Designing a nanobody against a YolD-like protein

The target is the YolD-like protein from Paenibacillus larvae.

Target sequence: MDKNKDQTDHFFESTALTPELTKQILDKLQFEKLRRKKAIVTLHDQGLMHKAITESYRIHRPITLLIRLQTGETAEITGVVTGINQVLERIRMLHLNGMEWVPKDRIIGIKMELIS

Starting nanobody, numbered sequentially rather than by an antibody scheme: EVQLVESGGGLVQAGGSLRLSCAASGFTVSGYDTDWYRQAPGKQRVVVASIRRLGNTRYSNSVKGRFTISRDNAKNTVYLQMNSLKPEDTAVYYCAALVYEPDGPWVTYWGQGTQVTVSS

Predicted starting complex, target first:
């Protein structure tokens, strides 16, 4: 049997992160951290959050995830979506402190800047 | 300290069954996703089953209908029941969990693996 035809369920769509692209994204995040922000909207609707995640993945737009911790507290992760694993329902975030997978069912909101 | 310890592997005849256990410490399995991966000789490590935080399960096509992932919250343990085993299932089996560190990022933790060998 051709074992190469077994679907690897850890396969995910991801941004091909060269050192150059990674630097561009991190520079953008550092700039956004220092920049005076315009209007901030917080999305709570699942459909709107899905669109925001997909857009961040496609065009490298910074977003902030609002995460419900096990303790009931809320944490924030600001970065760019660089991977989507639809089978395991996780997204990969590249942020100033590194890169991590985040389970989608922990995301209770997304903050993003309105573009006028 | 987060730890995952697999057990239950061994040698089994084709058509037989095994139950793998993944005993967790340092976090509560009910609060996080837990996956089973396998790595056959010369192959990439691939996921075969996953149980999500909320209890829903996913399987690769190669094991669907034969393998069952489950979780016992009282024992803080995740299981992989493997039925109708085939020689193609021969691999080292790993459990993995995606856990949030209070002061850090989400981190994937891996067990050491348990060997499953299915003879024809």
């Amino acid at each position: 049997m051709d074992k190469n035809k077994d679907q690897t369920d850890h396969f995910f769509e991801s941004t091909a992160l060269t050192p150059e692209l990674t630097k561009q994204i991190l520079d953008k995040l550092q700039f956004e951290k220092l920049r005076r922000k315009k209007a901030i909207v917080t999305l709570h609707d699942q459909g709107l959050m899905h669109k925001a995640i997909t857009e961040s993945y496609r065009i490298h737009r910074p977003i902030t995830l609002l995460i419900r911790l096990q303790t009931g507290e809320t944490a924030e992760i600001t970065g760019v979506v660089t991977g989507i694993n639809q089978v395991l329902e996780r997204i990969r975030m590249l942020h100033l402190n590194g890169m991590e997978w985040v389970p989608k069912d922990r995301i209770i909101g997304i903050k993003m800047e309105l573009i006028s | 300290e987060v730890q995952l310890v697999e057990s239950g592997g061994g040698l089994v005849q084709a058509g037989g069954s095994l139950r793998l256990s993944c005993a967790a410490s340092g976090f509560t399995v009910s609060g996080y996703d837990t996956d089973w991966y396998r790595q056959a000789p010369g192959k990439q490590r691939v996921v075969v089953a996953s149980i999500r935080r909320l209890g829903n399960t996913r399987y690769s096509n190669s094991v669907k209908g034969r393998f069952t992932i489950s979780r016992d919250n009282a024992k803080n343990t995740v299981y992989l029941q493997m039925n109708s085993l085939k020689p193609e299932d021969t691999a080292v089996y790993y459990c993995a969990a995606l856990v949030y560190e209070p002061d850090g990022p989400w981190v994937t933790y891996w067990g050491q693996g348990t060997q499953v060998t299915v003879s024809s």

All structures and binding outcomes here are computed predictions, not laboratory measurements.

The first trial makes the substitution Leu98Asp in the nanobody's CDR3, and it ranks lower than the starting design. A hydrophobic side chain gives way to a short, charged one that is generally costly to bury. Neither version settles convincingly on the target, however, so no particular contact can explain the result. Leu98 stays.

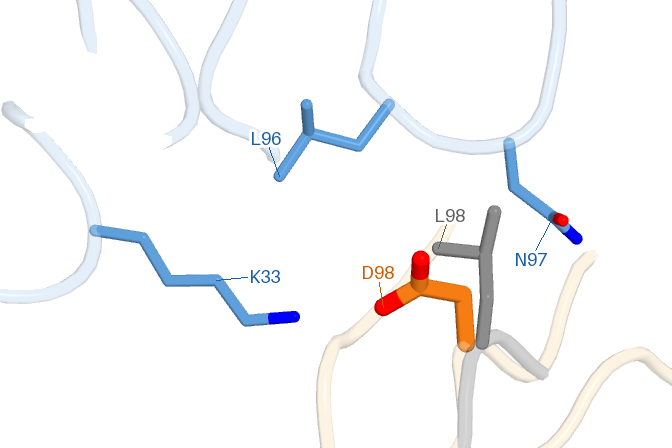
Leu98Asp near target Lys33, Leu96 and Asn97, with the old binder overlaid on the new pose, the old side chain gray, the new one orange and target residues blue. Here and below, any dashes link polar atoms that lie close in one sampled model; the text follows the consensus of the predictions, so the two can differ.

Trial 2 pairs changes in CDR1 and CDR3, Tyr32Gln/Leu98Phe, and is computed to be unfavorable. One loop loses an aromatic ring while the other gains one. There is still no reliable binding arrangement to inspect, and the effects of the two substitutions cannot be separated. Both are dropped.

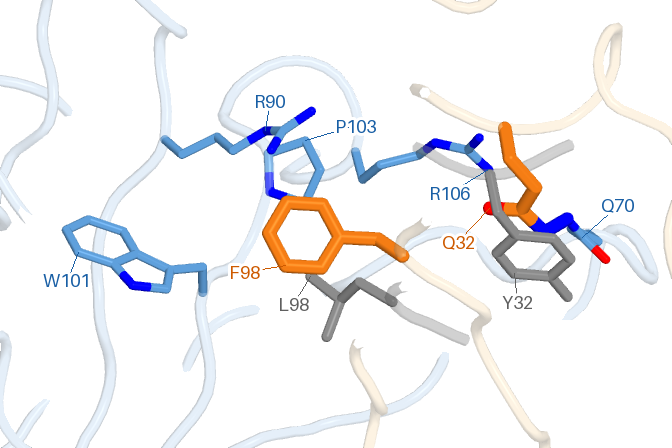
Tyr32Gln/Leu98Phe with target Gln70, Arg90, Trp101, Pro103 and Arg106.

With Arg53Asn in CDR2, trial 3, predicted affinity falls. Asparagine can still form hydrogen bonds, but it lacks arginine's reach and positive charge. The nanobody's placement remains too uncertain to say which property matters, and the starting sequence is still the best design so far.

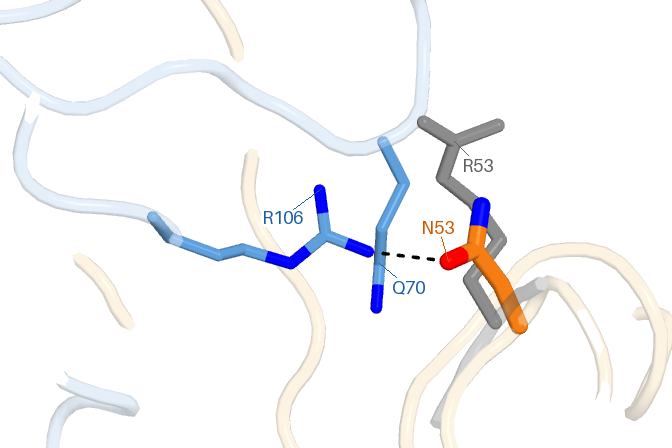
Arg53Asn near target Gln70 and Arg106, with the old binder overlaid on the new pose.

Trial 4 introduces Pro105Lys in CDR3 and ranks far higher. The nanobody now takes up a well-defined position, in which its Lys105 forms a hydrogen bond to the backbone of target Asn97. Proline has no hydrogen bond donor and restricts the shape of a loop, whereas lysine carries a donor on a long, flexible arm. The gain may therefore come from the new side chain's reach, from a freer CDR3, or from both. Pro105Lys is carried forward.

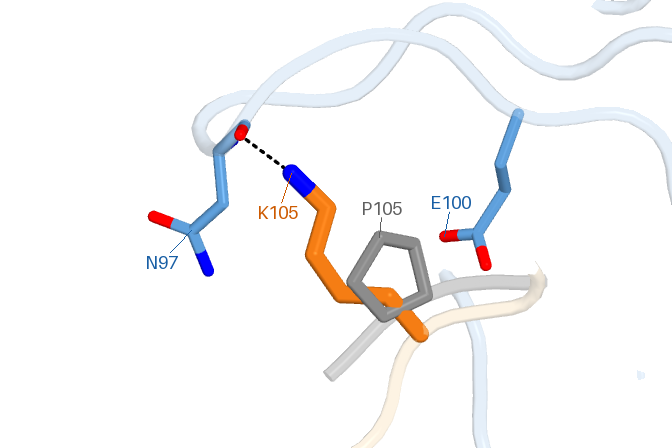
Pro105Lys with target Asn97 and Glu100.

Next, trial 5 tests Asp33Glu/Arg52Tyr, in CDR1 and CDR2, and predicted affinity falls sharply. In the best design so far, these residues meet neighboring charges on a target strand: nanobody Asp33 forms a salt bridge with target Arg90, while nanobody Arg52 lies against target Glu89 and pairs with its charge. The variant has no dependable binding position. Glutamate keeps the negative charge but moves it outward, and tyrosine replaces a flexible cation with a neutral ring. Either could spoil the fit, and neither is kept.

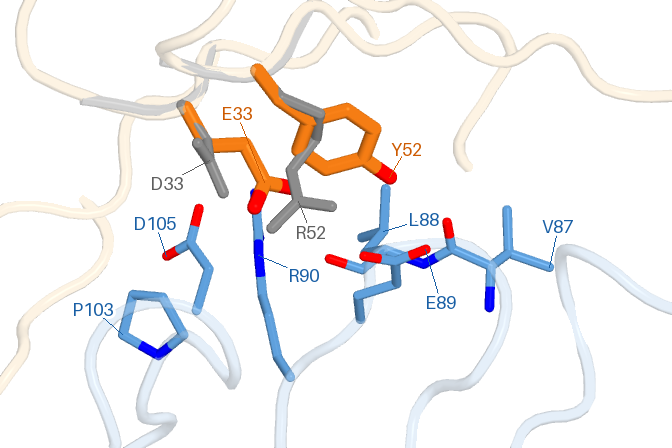
Asp33Glu/Arg52Tyr overlaid on the earlier design's pose, with target Val87 to Arg90, Pro103 and Asp105.

Ser50Leu/Arg52Phe, both in CDR2, is computed to be strongly unfavorable in trial 6. Nanobody Ser50 only grazes target Leu88 and Arg90, and there may be too little room there for a leucine. Phenylalanine, meanwhile, cannot reproduce the salt bridge from Arg52 to target Glu89. The modelled complex again becomes uncertain. Added bulk is a plausible cause, though it cannot be assigned to one position, and the pair is discarded.

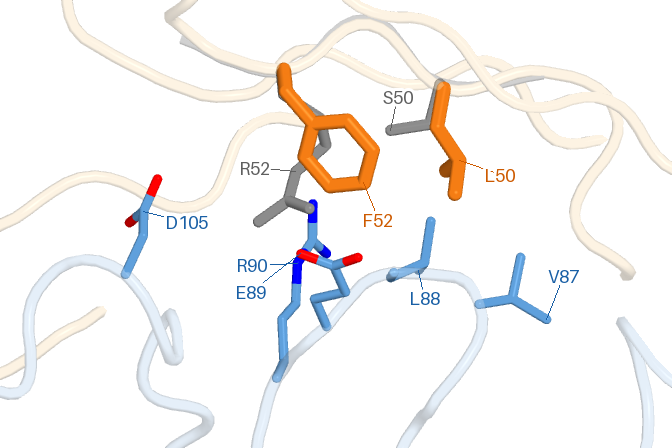
Ser50Leu/Arg52Phe overlaid on the earlier design's pose, with target Val87 to Arg90 and Asp105.

Trial 7 returns to CDR3 with Lys105Asn, which ranks lower. The hydrogen bond to the backbone of target Asn97 disappears, and the asparagine makes only faint contact with target His95 and Glu100. The nanobody does keep a defined position. This suggests that removing proline is part of the earlier gain, and that lysine's length or its positive charge near the acidic Glu100 adds something more. Lys105 stays.

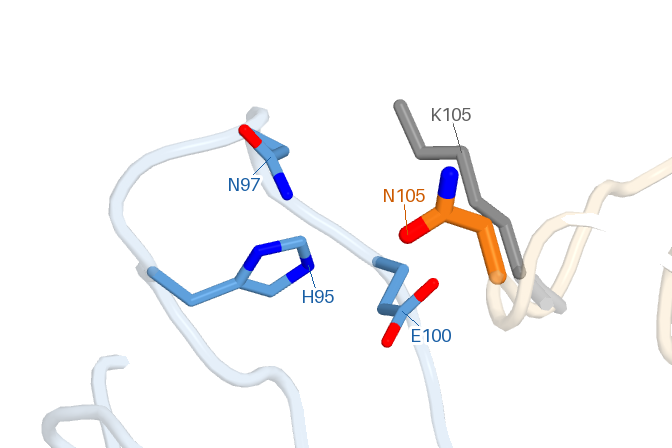
Lys105Asn with target His95, Asn97 and Glu100.

In trial 8, Leu54Thr in CDR2 leaves predicted affinity about the same. Both side chains merely brush target Asp105, so a smaller, more polar residue changes little locally. Elsewhere, nanobody Val46 loses its packing against target His10, and Lys105 loses its hydrogen bond to target Asn97. Since the ranking holds, neither contact appears essential. The best design so far keeps Leu54.

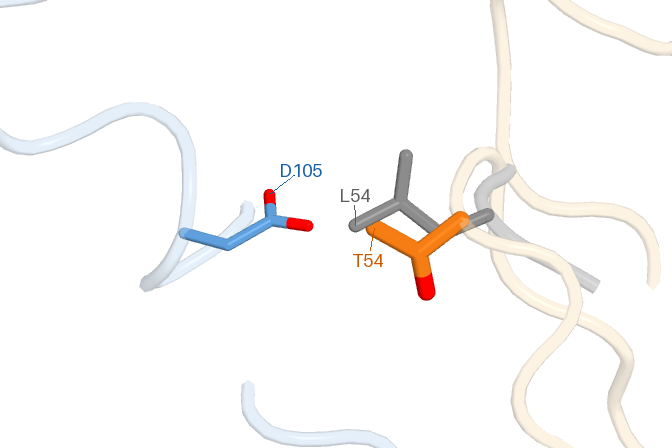
Leu54Thr beside target Asp105.

Trial 9 changes two CDR1 residues, Asp33Thr/Asp35Ser, and ranks far lower. Both aspartates form salt bridges with target Arg90, and Asp35 also rests against target Leu88. With neutral hydroxyl groups in their place, no convincing complex emerges. A reasonable inference is that Arg90 needs at least one acidic partner in this loop, although the double change cannot show which aspartate matters more. The variant is set aside.

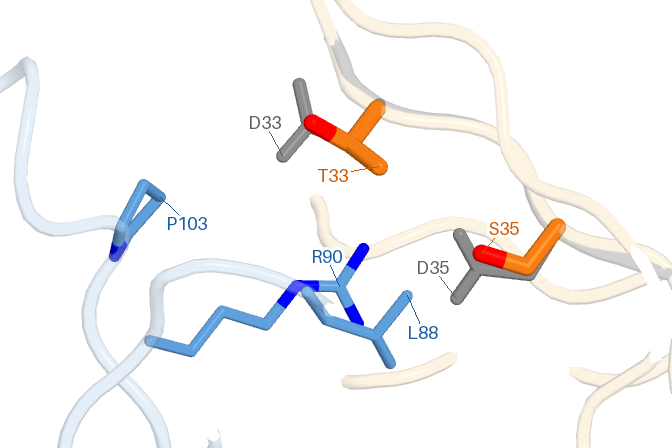
Asp33Thr/Asp35Ser overlaid on the earlier design's pose, with target Leu88, Arg90 and Pro103.

Arg52Gln alone, in trial 10, is computed to be roughly neutral. This CDR2 position gives up its packing and salt bridge with target Glu89, and the glutamine forms a hydrogen bond to the backbone of target Leu88 instead. Nanobody Val46 also loses its packing against target His10. Position 52 evidently can do without a positive charge, perhaps because an amide finds another polar partner on the same stretch of target. With no clear gain, the substitution is not adopted in this trial.

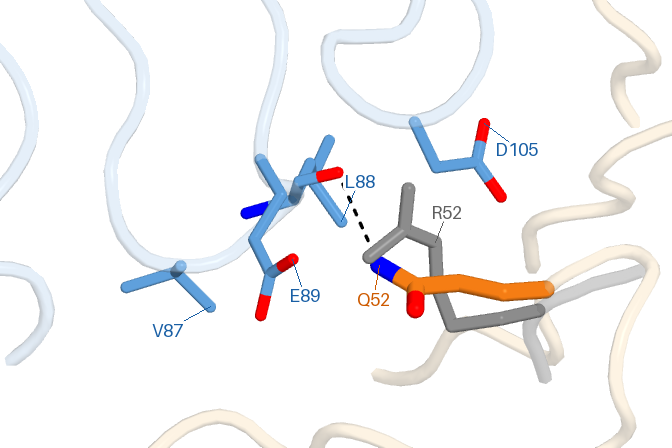
Arg52Gln with target Val87, Leu88, Glu89 and Asp105.

Trial 11 makes Asp33Pro in CDR1, and predicted affinity rises. The salt bridge to target Arg90 is replaced by packing of the proline ring against that same residue. Nanobody Arg52 gains a hydrogen bond to the backbone of target Val87, while Val46 loses its packing with target His10 and Lys105 its hydrogen bond to target Asn97.

Arginine offers a packing surface as well as a charge. With nanobody Asp35 still available to balance that charge, a compact nonpolar ring may suit position 33 better than a second acid, and proline may also steady the loop. The best design so far now carries Asp33Pro/Pro105Lys.

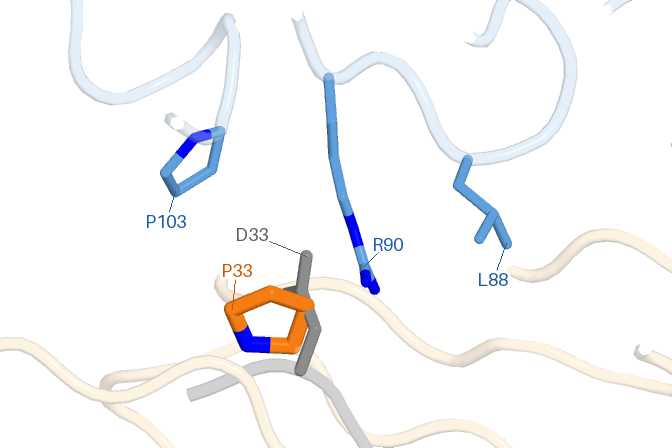
Asp33Pro with target Leu88, Arg90 and Pro103.

Tyr32Asn/Tyr100Val, spanning CDR1 and CDR3, is computed to be strongly unfavorable in trial 12. Nanobody Tyr32 only skims target Gln70, but Tyr100 sits against the hydrophobic target Leu69. Without the two rings, the nanobody can no longer be placed reliably. Valine may be too short to reach Leu69, though Tyr32 could also matter by supporting its own loop. Both tyrosines are retained.

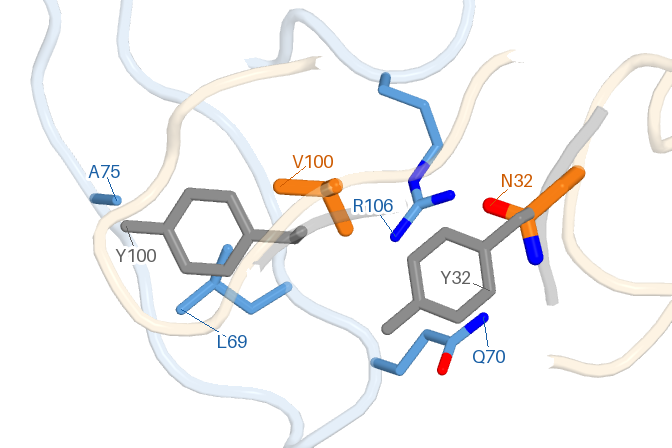
Tyr32Asn/Tyr100Val with target Leu69, Gln70, Ala75 and Arg106.

Trial 13, Arg52His in CDR2, ranks lower. Arginine supplies a hydrogen bond to the backbone of target Val87, plus packing and a salt bridge with Glu89. Histidine, shorter and mostly uncharged, keeps only a slight contact with Glu89, and neighboring nanobody Arg53 loses its hydrogen bond to the backbone of target Asp105. New packing by nanobody Pro33, Val46 and Val47, against target Pro103, His10 and Leu88 respectively, does not make up the difference. Since glutamine is tolerated in trial 10, the ring's shape may matter more than the lost charge. Histidine is rejected.

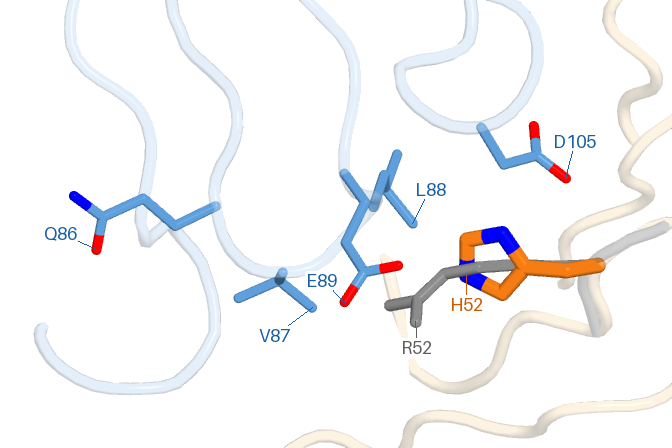
Arg52His with target Gln86 to Glu89 and Asp105.

Predicted affinity falls with Leu54Tyr/Tyr59Lys, the CDR2 pair in trial 14. Tyrosine at 54 touches target Asp105 as lightly as leucine does, and neither residue at 59 makes lasting contact with the target. Nanobody Pro33 even gains packing against target Pro103. The contacts do not explain this decline, and neither substitution is kept.

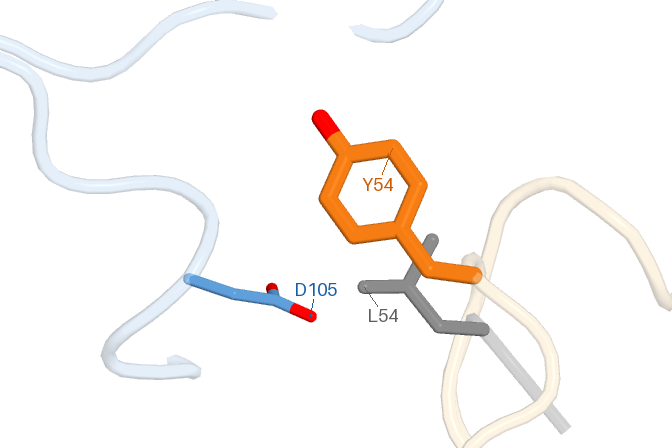
Leu54Tyr beside target Asp105.

Trial 15 combines Gly31Tyr/Arg52Gly, in CDR1 and CDR2, and ranks far lower. The backbone of nanobody Gly31 forms a hydrogen bond with target Arg106, a close approach that a bulky tyrosine might obstruct. Glycine at 52 removes the entire side chain that engages target Val87 and Glu89. The variant has no trustworthy position on the target, and either change could be responsible. The best design so far is unchanged.

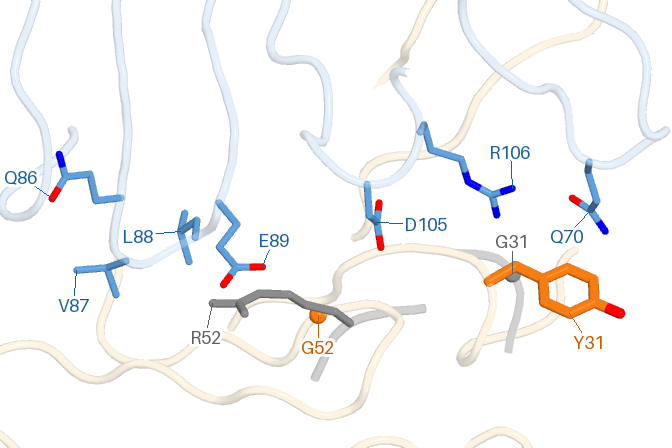
Gly31Tyr/Arg52Gly overlaid on the earlier design's pose, with target Gln70, Gln86 to Glu89, Asp105 and Arg106.

Trial 16 combines Arg52Gln/Asp103Ser, in CDR2 and CDR3, and ranks higher. Position 52 trades its hydrogen bond to target Val87 and its packing and salt bridge with Glu89 for light contacts with target Leu88, Glu89, Arg90 and Asp105. Nanobody position 103 has no consistent target contact as either aspartate or serine, while Pro33 gains packing against target Pro103.

That packing also appears in two lower-ranked variants, so the contacts alone do not account for the gain. Glutamine may fit better once Pro33 is present, or removing a negative charge may help CDR3. Because Arg52Gln alone is neutral in an earlier background and Asp103Ser is never tested alone, neither can take the credit. Both are carried forward.

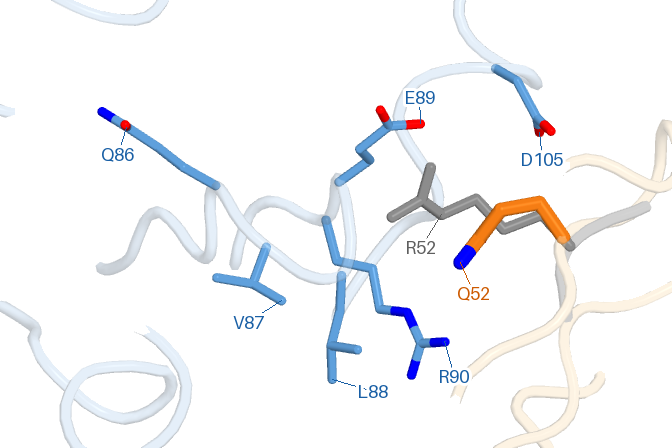
Arg52Gln with target Gln86 to Arg90 and Asp105.

The best design overall is Asp33Pro/Arg52Gln/Asp103Ser/Pro105Lys. It ranks far higher than the starting nanobody, and its interface is predicted with confidence.

Final sequence: EVQLVESGGGLVQAGGSLRLSCAASGFTVSGYPTDWYRQAPGKQRVVVASIQRLGNTRYSNSVKGRFTISRDNAKNTVYLQMNSLKPEDTAVYYCAALVYEPSGKWVTYWGQGTQVTVSS

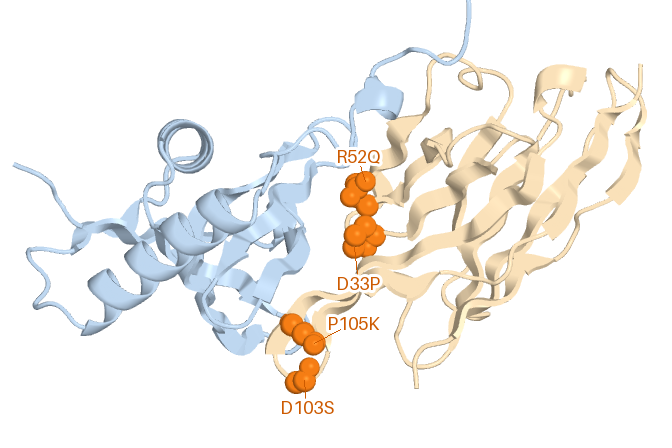
The whole final complex, with the target pale blue, the nanobody pale orange and the side chains that differ from the start as orange spheres.

For this target, the predictions favor a binder that combines matched charges with nonpolar packing. Target Arg90 takes an acid at nanobody position 35 and a compact proline at 33, which also meets target Pro103. The target's acids take arginines: nanobody Arg58 pairs with Glu89, and Arg53 engages both the side chain and backbone of Asp105, despite lying near the like charge of target Arg106. Nanobody Gly31 holds that arginine through a backbone hydrogen bond.

Large hydrophobic and aromatic side chains supply much of the modelled packing. Nanobody Leu98 lies against target Arg90, Trp101 and Pro103, Tyr100 against target Leu69, and framework Val47 against target Thr8 and Leu88. Nanobody Trp106 covers target Ile67, Glu100, Val102, Pro103 and Arg106, and its backbone forms a hydrogen bond with Glu100. Beside it, position 105 favors a long, flexible lysine, which finally rests against that same glutamate. Val47, Arg58 and Trp106 are never varied, so their importance is inferred from the structure alone.

The predictions disfavor proline or asparagine at nanobody position 105, aspartate at 98 and asparagine at 53, as well as removing both CDR1 acids or both tyrosines at 32 and 100. At position 52 they favor a flexible polar side chain, glutamine or arginine, over histidine. Tyrosine, phenylalanine and glycine there also deserve caution, although each is tested only alongside another substitution.